Researcher: The target is PhoH-like protein, and the binder is a 63-residue miniprotein. The surface it covers is mostly helical, with a short loop alongside, and mixes greasy and aromatic side chains with acidic ones. These are the starting sequences.

Target: MRFDNDKEINLKNNKERDRFYKKMSEEQKLFFHSIKGNIFTFCEAVAGTGKSHVSVAAMVDMLANGEIDKIVYIQKASERYLEHGFLPGGIEEKTEALWTPFYDAMLTLGYFPETVSRMVQQGIIQLTTDSTLRGINLENAGVILDECESMDTETLKLIFTRCHDSCHVVMIGDIKQKDNRGRNDYFVAYGDYLANSKLGNKCYLTKNYRGKFSQLAEDFGG
Starting binder: DLPREVVERLMRSDVSVSLLAIWVRILVRRNEENRQKAKRVLKEYSKTGYRPDVVRKLLAVAQ

Predicted structure:
Amino acid sequence: MRFDNDKEINLKNNKERDRFYKKMSEEQKLFFHSIKGNIFTFCEAVAGTGKSHVSVAAMVDMLANGEIDKIVYIQKASERYLEHGFLPGGIEEKTEALWTPFYDAMLTLGYFPETVSRMVQQGIIQLTTDSTLRGINLENAGVILDECESMDTETLKLIFTRCHDSCHVVMIGDIKQKDNRGRNDYFVAYGDYLANSKLGNKCYLTKNYRGKFSQLAEDFGG
Amino acid sequence: DLPREVVERLMRSDVSVSLLAIWVRILVRRNEENRQKAKRVLKEYSKTGYRPDVVRKLLAVAQ
């Protein structure tokens, strides 16, 4: 009777996932395949470009094919994350913004809430912050670092040094964000350093093409 | 119909009410049509008496 647990976790042959892939733009397909083909992908993406959806889709595809054993989604912890245990009920609503992109992506890919919740409960999906990754070696994992422009270099280094070569790591950030406390310089330099290595690749996702691709590349500063 | 399928699966789930509320919020924030459909399904459950404390909380989220 409950043999269906294995079927509900089986991610193969999902029509909505296939449909989403077919609708990807060329930029999105390059990003998707970079994640699958490299240990490290640095993606510069603005809001509304499908960055979370494409990265989650790539990780789910690899999970379904046995290329990874788990997905780890990492968001920047706020100072208020340490208050999680102080405000029962209300904390869950405050942390929803952290996980919403991942949940929304899974639903778009055709995975219903009870399946996603079971995968989280079983440790197949780990939703966490940069402040909670301590003493953990990541092996055979798809690792998504979303909103990296808010993370400092020491935090990124801590995370990346825990990733075994069997991982597929995605670093996503918007270098044009208005958080100008100097962190944009460090995260871009670190991302470029890793992406320009033999283990990495760099991708771009754009929200609005204002006519000229060359102008967008010029605004990157590069 | 995505809103009905999501709400029906949530109502059969044994995960925490707080997690159920998160999923309802994701669904209803996508558009007003989803919000109205989710409210309709939850009101149907309200009339059945099935898990009434859960239904009350999820209806509040869908407002």

Which target residues make up that surface?

Modeller: On the target's helices they are E92, E93, E96, A97, T100, Y103, D104, L107, T108, P113, E114, V116 and S117, with F112 in a loop. Such a surface can offer grease to nonpolar side chains and negative charge to basic ones. Nothing here has been measured in the lab: the structures, and every effect on binding, are predictions. The starting binder has no reliable modelled placement on the target, so its contacts can't be read. It serves as the first template.

Researcher: Step 1 combines E5A + R9K in the binder's helix 1 with I22L + R30N in its helix 2. What happens?

Modeller: Together they are predicted to impair binding, so the template stays as it is. Neither version has a dependable placement, so contacts can't explain the result, and four edits at once leave no single one to blame.

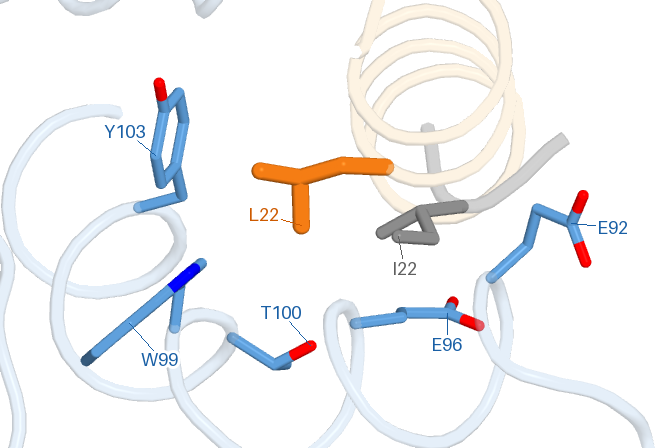
The I22L edit in close-up, with the old side chain in gray, the new one in orange and target residues E92, E96, W99, T100 and Y103 in blue. Each close-up shows one of several predicted models, with close polar atoms joined by dashes; the text goes by what most predictions agree on, which may be fewer bonds.

Researcher: Step 2 is a single edit, R30Y, in helix 2. Does tyrosine suit that position?

Modeller: Less well than arginine: the edit is expected to reduce affinity, and R30 stays. The placement is still unsettled before and after, so there are no contacts to compare. Tyrosine does lack arginine's positive charge, which may matter beside an acidic surface.

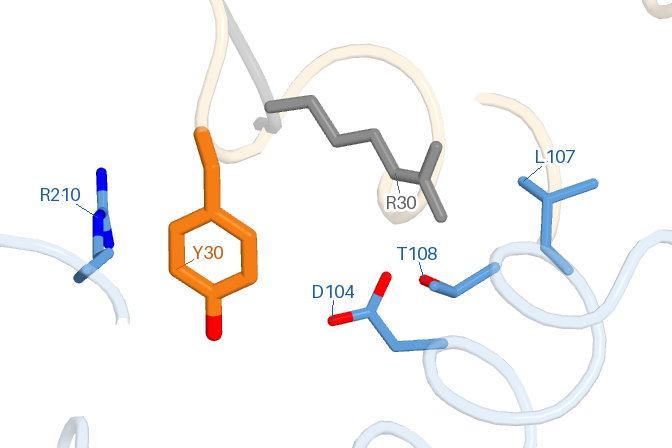
The R30Y edit beside target residues D104, L107, T108 and R210.

Researcher: Step 3 also exchanges one helix 2 side chain for an aromatic one, W23Y. What does the smaller ring do?

Modeller: It is predicted to improve binding, and Y23 enters the template. The binder now has a modelled placement, in which Y23 packs against the target's F112 and P113 and hydrogen-bonds to E114. Tyrosine is aromatic but also carries a polar hydroxyl, which plausibly suits a spot where grease meets an acid. With no readable contacts for W23, the comparison stays one-sided.

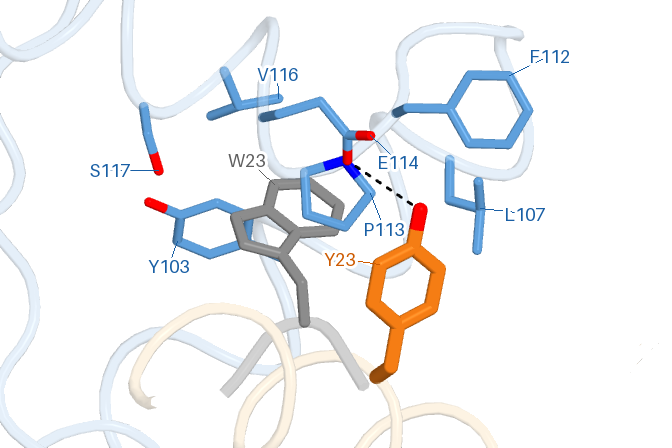
The W23Y edit with target residues Y103, L107, F112, P113, E114, V116 and S117.

Researcher: Step 4 is I26N, one turn further along helix 2. Can a polar side chain work there?

Modeller: Binding is predicted to be strongly impaired, so I26 is kept. In the template, I26 packs against the target's Y103, D104 and L107. With N26 the model no longer settles on a placement. A likely reason is that polar asparagine is a poor substitute for isoleucine against Y103 and L107.

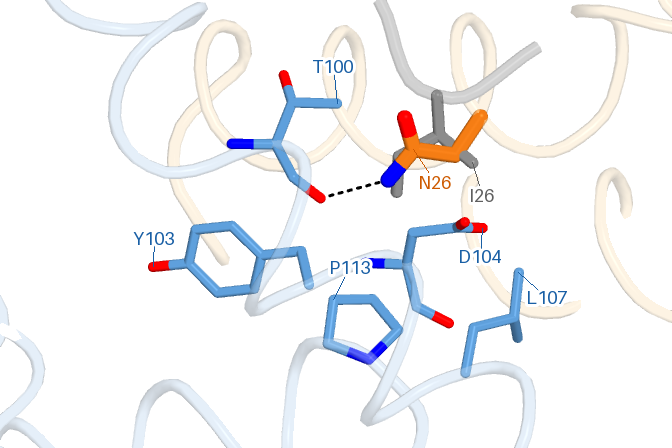
The I26N edit among target residues T100, Y103, D104, L107 and P113.

Researcher: Step 5 changes four positions: R9M in helix 1, V15Q in the loop after it, and L19E + I26E in helix 2. How does the set fare?

Modeller: Very poorly: a large loss of affinity is expected, and none of the four is carried forward. In the template, R9 packs on F112 and E114 and forms a salt bridge with E114, L19 packs on P113 and E114, and I26 has the contacts just described. V15 has no steady contact. All of this becomes unreadable in the variant. Adding negative charge near E114 and D104 probably hurts, but the edits can't be separated.

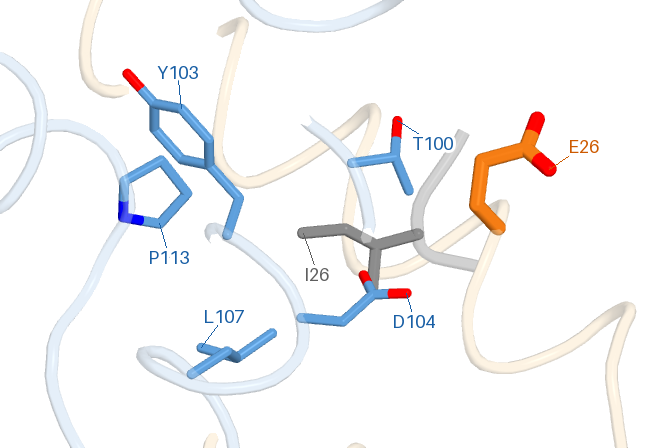
The I26E edit, one of four in this step, near target residues T100, Y103, D104, L107 and P113.

Researcher: Step 6 returns to position 30 with R30G, which removes the side chain altogether. What is the effect?

Modeller: The edit is predicted to impair binding, and the template keeps R30. That arginine forms a salt bridge with the target's D104 and a hydrogen bond to T108. Glycine has no side chain to replace either, which probably accounts for the drop. The variant's own placement is uncertain.

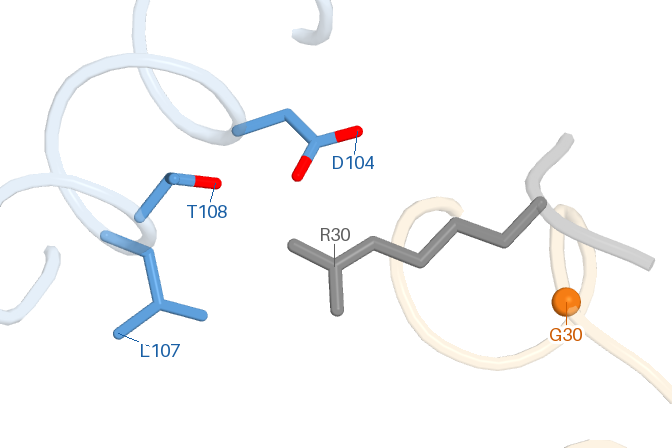
The R30G edit facing target residues D104, L107 and T108.

Researcher: Step 7 is I22R in helix 2. Given the acids on this surface, does an added positive charge help?

Modeller: Not here: affinity is expected to fall sharply, and I22 remains. In the template it packs on the target's Y103 and P113, and no reliable placement survives the edit. Arginine is larger and charged, so it probably fits poorly where isoleucine meets an aromatic ring and a proline.

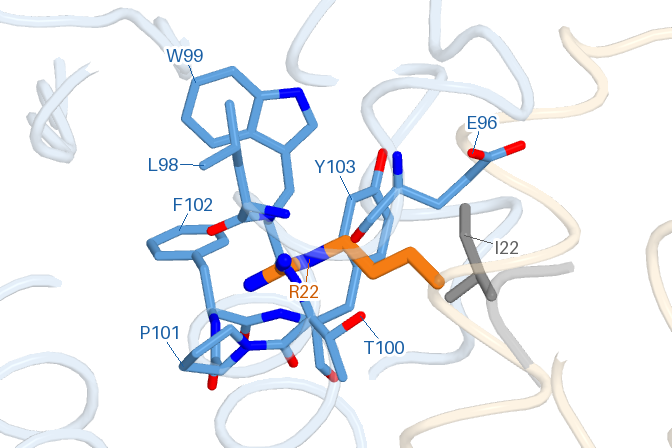
The I22R edit laid onto the earlier design's pose, with target residues E96, L98, W99, T100, P101, F102 and Y103.

Researcher: Step 8 joins R9E in helix 1 to I22H + R29Y + R30M in helix 2. What does the combination do?

Modeller: It is predicted to weaken binding greatly, so the template is unchanged. Three arginines are lost. R9 pairs with E114, while R29 and R30 both form salt bridges with D104; R29 also packs on P101. No trustworthy placement remains. Losing so much positive charge opposite acids is a plausible cause, though the share of each edit is unknown.

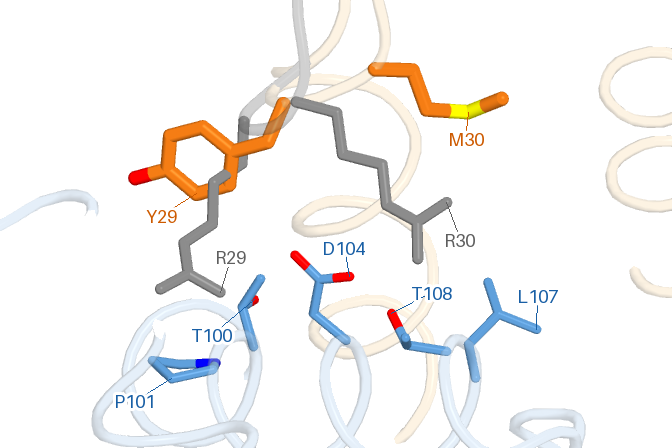
The R29Y and R30M edits, two of four in this step, laid onto the earlier design's pose near target residues T100, P101, D104, L107 and T108.

Researcher: Step 9 is S18M, at the start of helix 2. Is there room for something longer and greasier?

Modeller: The prediction says no: binding is impaired in the model, and S18 stays. The serine only grazes the target's E92 and E96, so little direct contact is at stake, yet the variant has no dependable placement. Methionine's bulk and nonpolar character may sit badly beside two acids, but the contacts don't settle it.

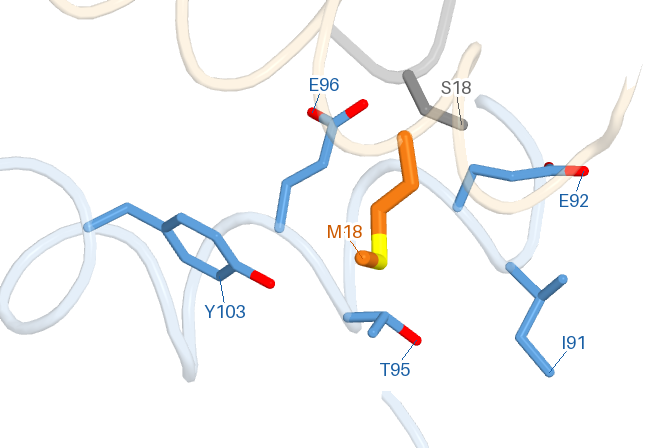
The S18M edit beside target residues I91, E92, T95, E96 and Y103.

Researcher: Step 10 is L19V, a trim from one greasy side chain to a smaller one in helix 2. Does it matter?

Modeller: Hardly: predicted affinity is about the same, and the template keeps L19. Either side chain packs on the target's P113 and E114. The pose shifts, and the exchanges elsewhere are mixed. A21 gains packing on I91, Y23 gains L107 but loses its hydrogen bond to E114, and R25 trades packing on A97 for a salt bridge with E96. Both residues being nonpolar probably explains the tolerance.

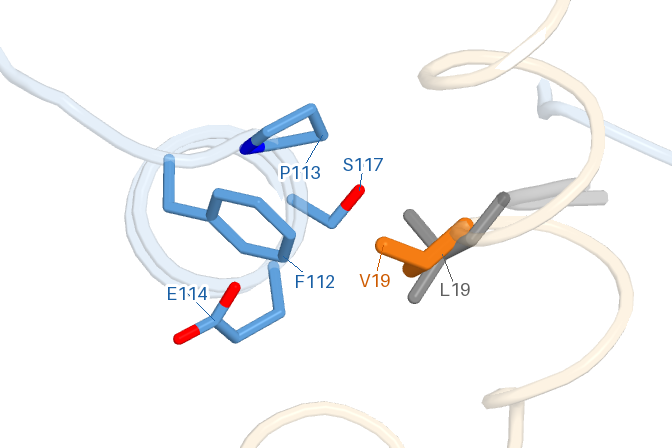
The L19V edit with target residues F112, P113, E114 and S117.

Researcher: Step 11 goes back to position 26 with I26H. Does a ring do better than asparagine did?

Modeller: No, a large drop in binding is predicted again, and I26 is retained. The isoleucine's packing on Y103, D104 and L107 has no readable replacement, because the variant's placement is unreliable. Histidine is more polar than isoleucine, which is probably unfavorable against this greasy part of the target.

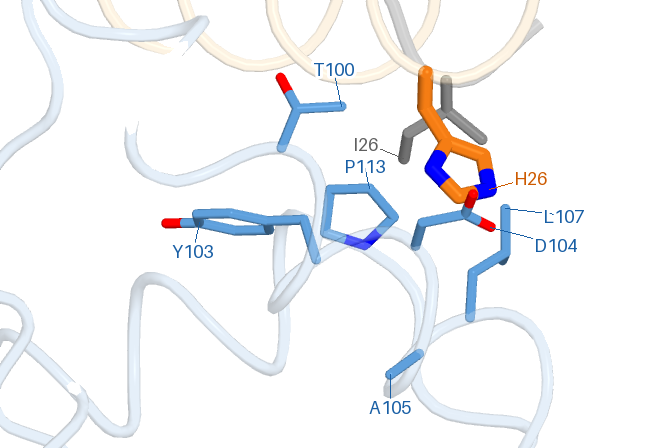
The I26H edit laid onto the earlier design's pose, with target residues T100, Y103, D104, A105, L107 and P113.

Researcher: Step 12 is A21K in helix 2, swapping a small side chain for a long, basic one. What comes of it?

Modeller: The edit is predicted to improve binding, and K21 joins Y23 in the template. A21 packs on the target's E96; K21 instead forms a salt bridge with E93, and the pose shifts. Opposite charges meeting in this acidic stretch are the likely benefit.

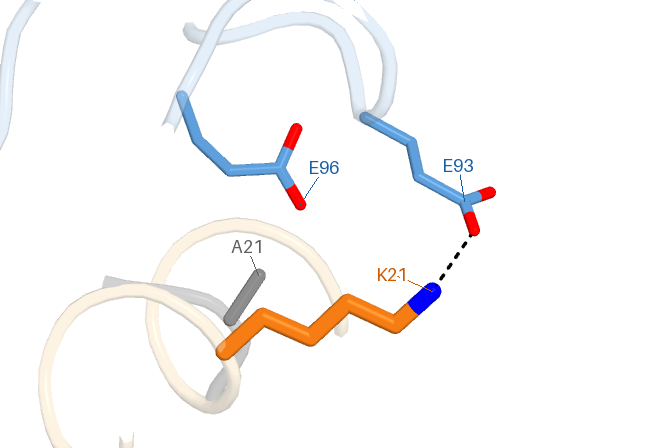
The A21K edit beside target residues E93 and E96.

Researcher: Step 13 makes four conservative edits: V15L in the loop, I22V + L27I in helix 2, and K43R in helix 3. Do such small changes register?

Modeller: They do: as a set they are expected to enhance affinity by a large margin, and all four enter the template. V15 only brushes E114, whereas L15 packs on P113. V22 keeps the contact with E96 but exchanges Y103 and P113 for T100. I27 packs on L107, where L27 has no steady contact. Position 43 touches nothing steadily in either version.

The pose also moves, with V6 reaching L107 and S18 packing on E92 and E96. Better-fitting nonpolar contacts may be the reason, but the credit belongs to the group.

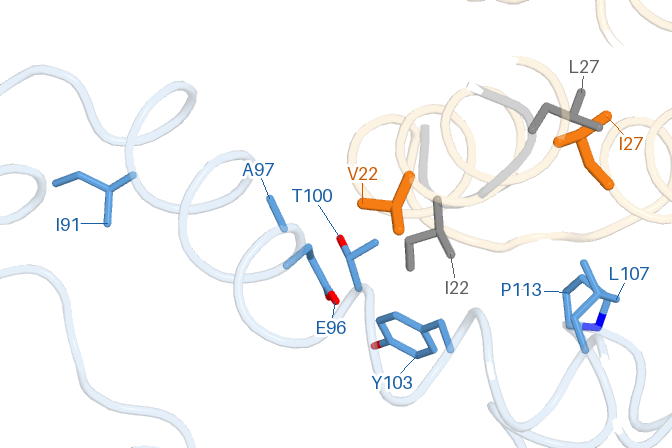
The I22V and L27I edits, two of four in this step, among target residues I91, E96, A97, T100, Y103, L107 and P113.

Researcher: Step 14 tests the loop alone, with L15T. How much depends on that leucine?

Modeller: A great deal, by this prediction: binding is severely impaired, and L15 stays. The leucine's packing on P113 disappears, and T15 has no steady contact with the target. L2 picks up packing on F112, evidently without making up the loss. Threonine is smaller and more polar, so it probably covers the proline less well.

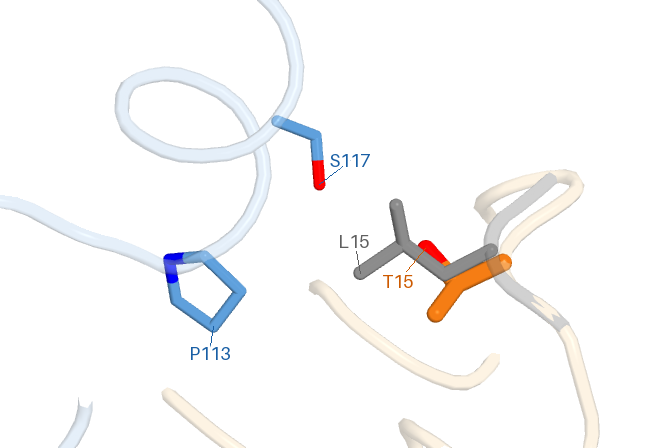
The L15T edit near target residues P113 and S117.

Researcher: Step 15 alters four helix 2 positions: S18K + Y23F + R25H + R30Y. Where does that leave the design?

Modeller: Far behind the template, which is kept: a large loss of affinity is expected. In the template, S18 packs on E92, E93 and E96, Y23 packs on Y103 and P113, and R25 forms a salt bridge with E93. R30 pairs with D104, also hydrogen-bonding to its backbone and to T108. The variant has no reliable placement. Losing the R30 charge probably contributes, but the set can't be untangled.

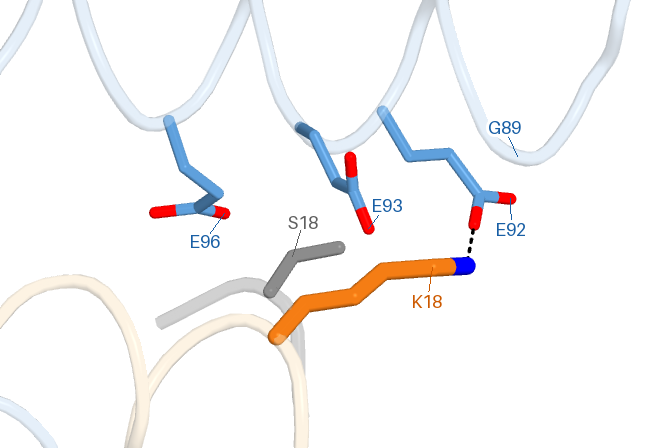
The S18K edit, one of four in this step, facing target residues G89, E92, E93 and E96.

Researcher: Step 16 puts three edits in helix 1, L2I + E5V + R9Y, alongside R30Y in helix 2. What is the outcome?

Modeller: Binding is predicted to be much weaker, and nothing is adopted. L2 merely grazes F112 in the template, while E5 packs on it. R9 touches F112 and pairs with E114, and R30 holds D104 and T108. The variant's placement can't be trusted. Two basic partners for target acids vanish together, a plausible cause that remains unisolated.

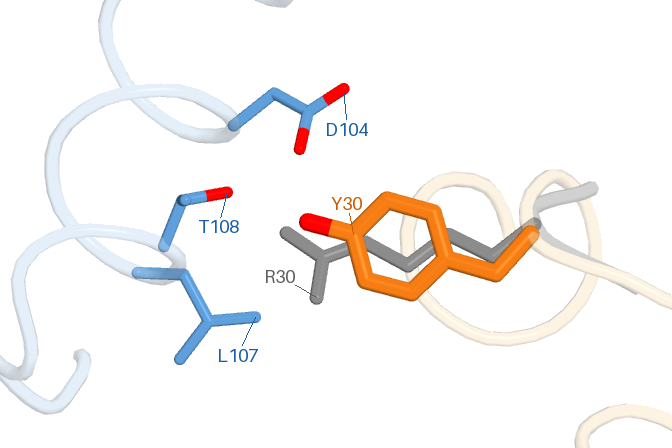
The R30Y edit, one of four in this step, laid onto the earlier design's pose beside target residues D104, L107 and T108.

Researcher: Step 17 is L2F in helix 1, S16T in the loop, and Y23F + R30F in helix 2. Do the extra aromatics pay off?

Modeller: They don't: the set is expected to reduce affinity greatly, and the template stands. This time the contacts are readable. F2 gains packing on L107, though V6 loses its own contact there. F23 still packs on Y103 and P113, T16 grazes only E96 where S16 also grazes E92, and K21 adds packing on E93. F30, however, barely meets D104 and has neither the salt bridge nor the hydrogen bonds of R30. That loss of charge is the clearest candidate, not a proven cause.

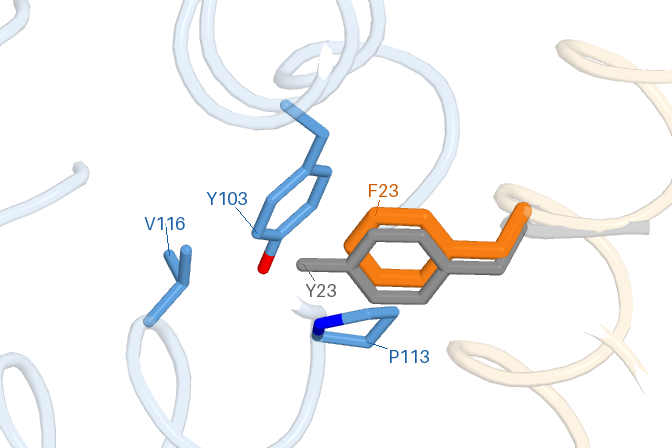
The Y23F edit, one of four in this step, with target residues Y103, P113 and V116.

Researcher: Step 18 is E5Q in helix 1, which removes a negative charge but keeps the size. Does the charge count?

Modeller: Apparently not: predicted binding is about the same, and E5 is kept. Both side chains pack on the target's F112, and L2 also gains packing there in the variant. Similar size probably lets glutamine make the same contact.

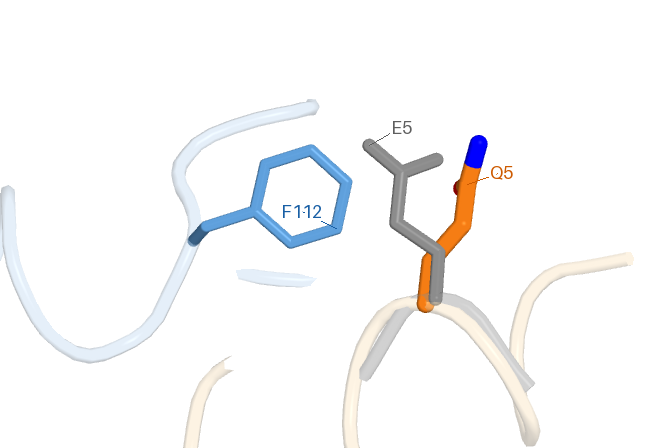
The E5Q edit beside target residue F112.

Researcher: Which design comes out on top, then?

Modeller: The template set in step 13. Relative to the start it carries W23Y + A21K + V15L + I22V + L27I + K43R, and it is predicted to bind far better, with a well-defined modelled interface.

Final binder: DLPREVVERLMRSDLSVSLLKVYVRIIVRRNEENRQKAKRVLREYSKTGYRPDVVRKLLAVAQ

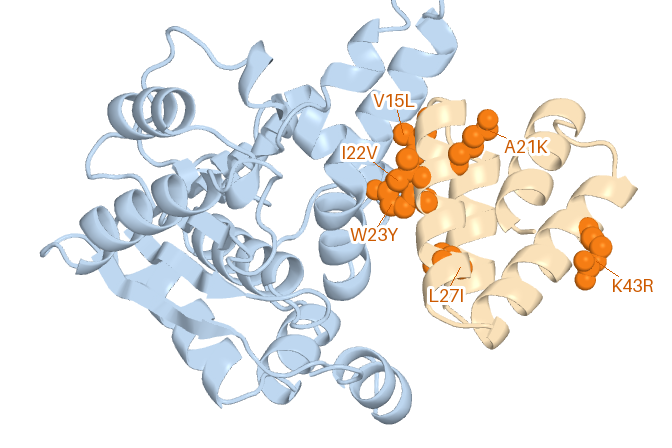
The whole final complex, with the target in pale blue, the binder in pale orange and the side chains that differ from the start as orange spheres.

Researcher: What does this target want from a binder?

Modeller: The predictions favor a greasy core ringed by positive charge. In the core, position 26 wants isoleucine: asparagine and histidine each cost a great deal alone, and glutamate fails within a set. Position 15 wants leucine against P113, since threonine alone is a large setback. Position 22 should stay nonpolar and uncharged; arginine alone is very unfavorable, while valine is accepted as part of a successful set. Position 19 takes leucine or valine about equally well.

At position 30, keep arginine for D104 and T108. Tyrosine and glycine each do worse alone, and asparagine, methionine and phenylalanine appear only in losing sets. K21 suits E93, and R25 pairs with the same acid, though R25 is never tested alone. R9 faces E114 and F112; its replacements all sit in losing sets, so keeping it is sensible but not proven necessary.

Position 23 favors tyrosine over tryptophan. Phenylalanine appears only in losing sets, so the value of the hydroxyl is unresolved. Position 18 is better small than as methionine, and position 5 tolerates glutamate or glutamine.

What to avoid, then, is polar or charged side chains in the core, and giving up the basic residue that faces D104. Positive charge helps where it meets an acid, as at position 21, but not everywhere, as position 22 shows.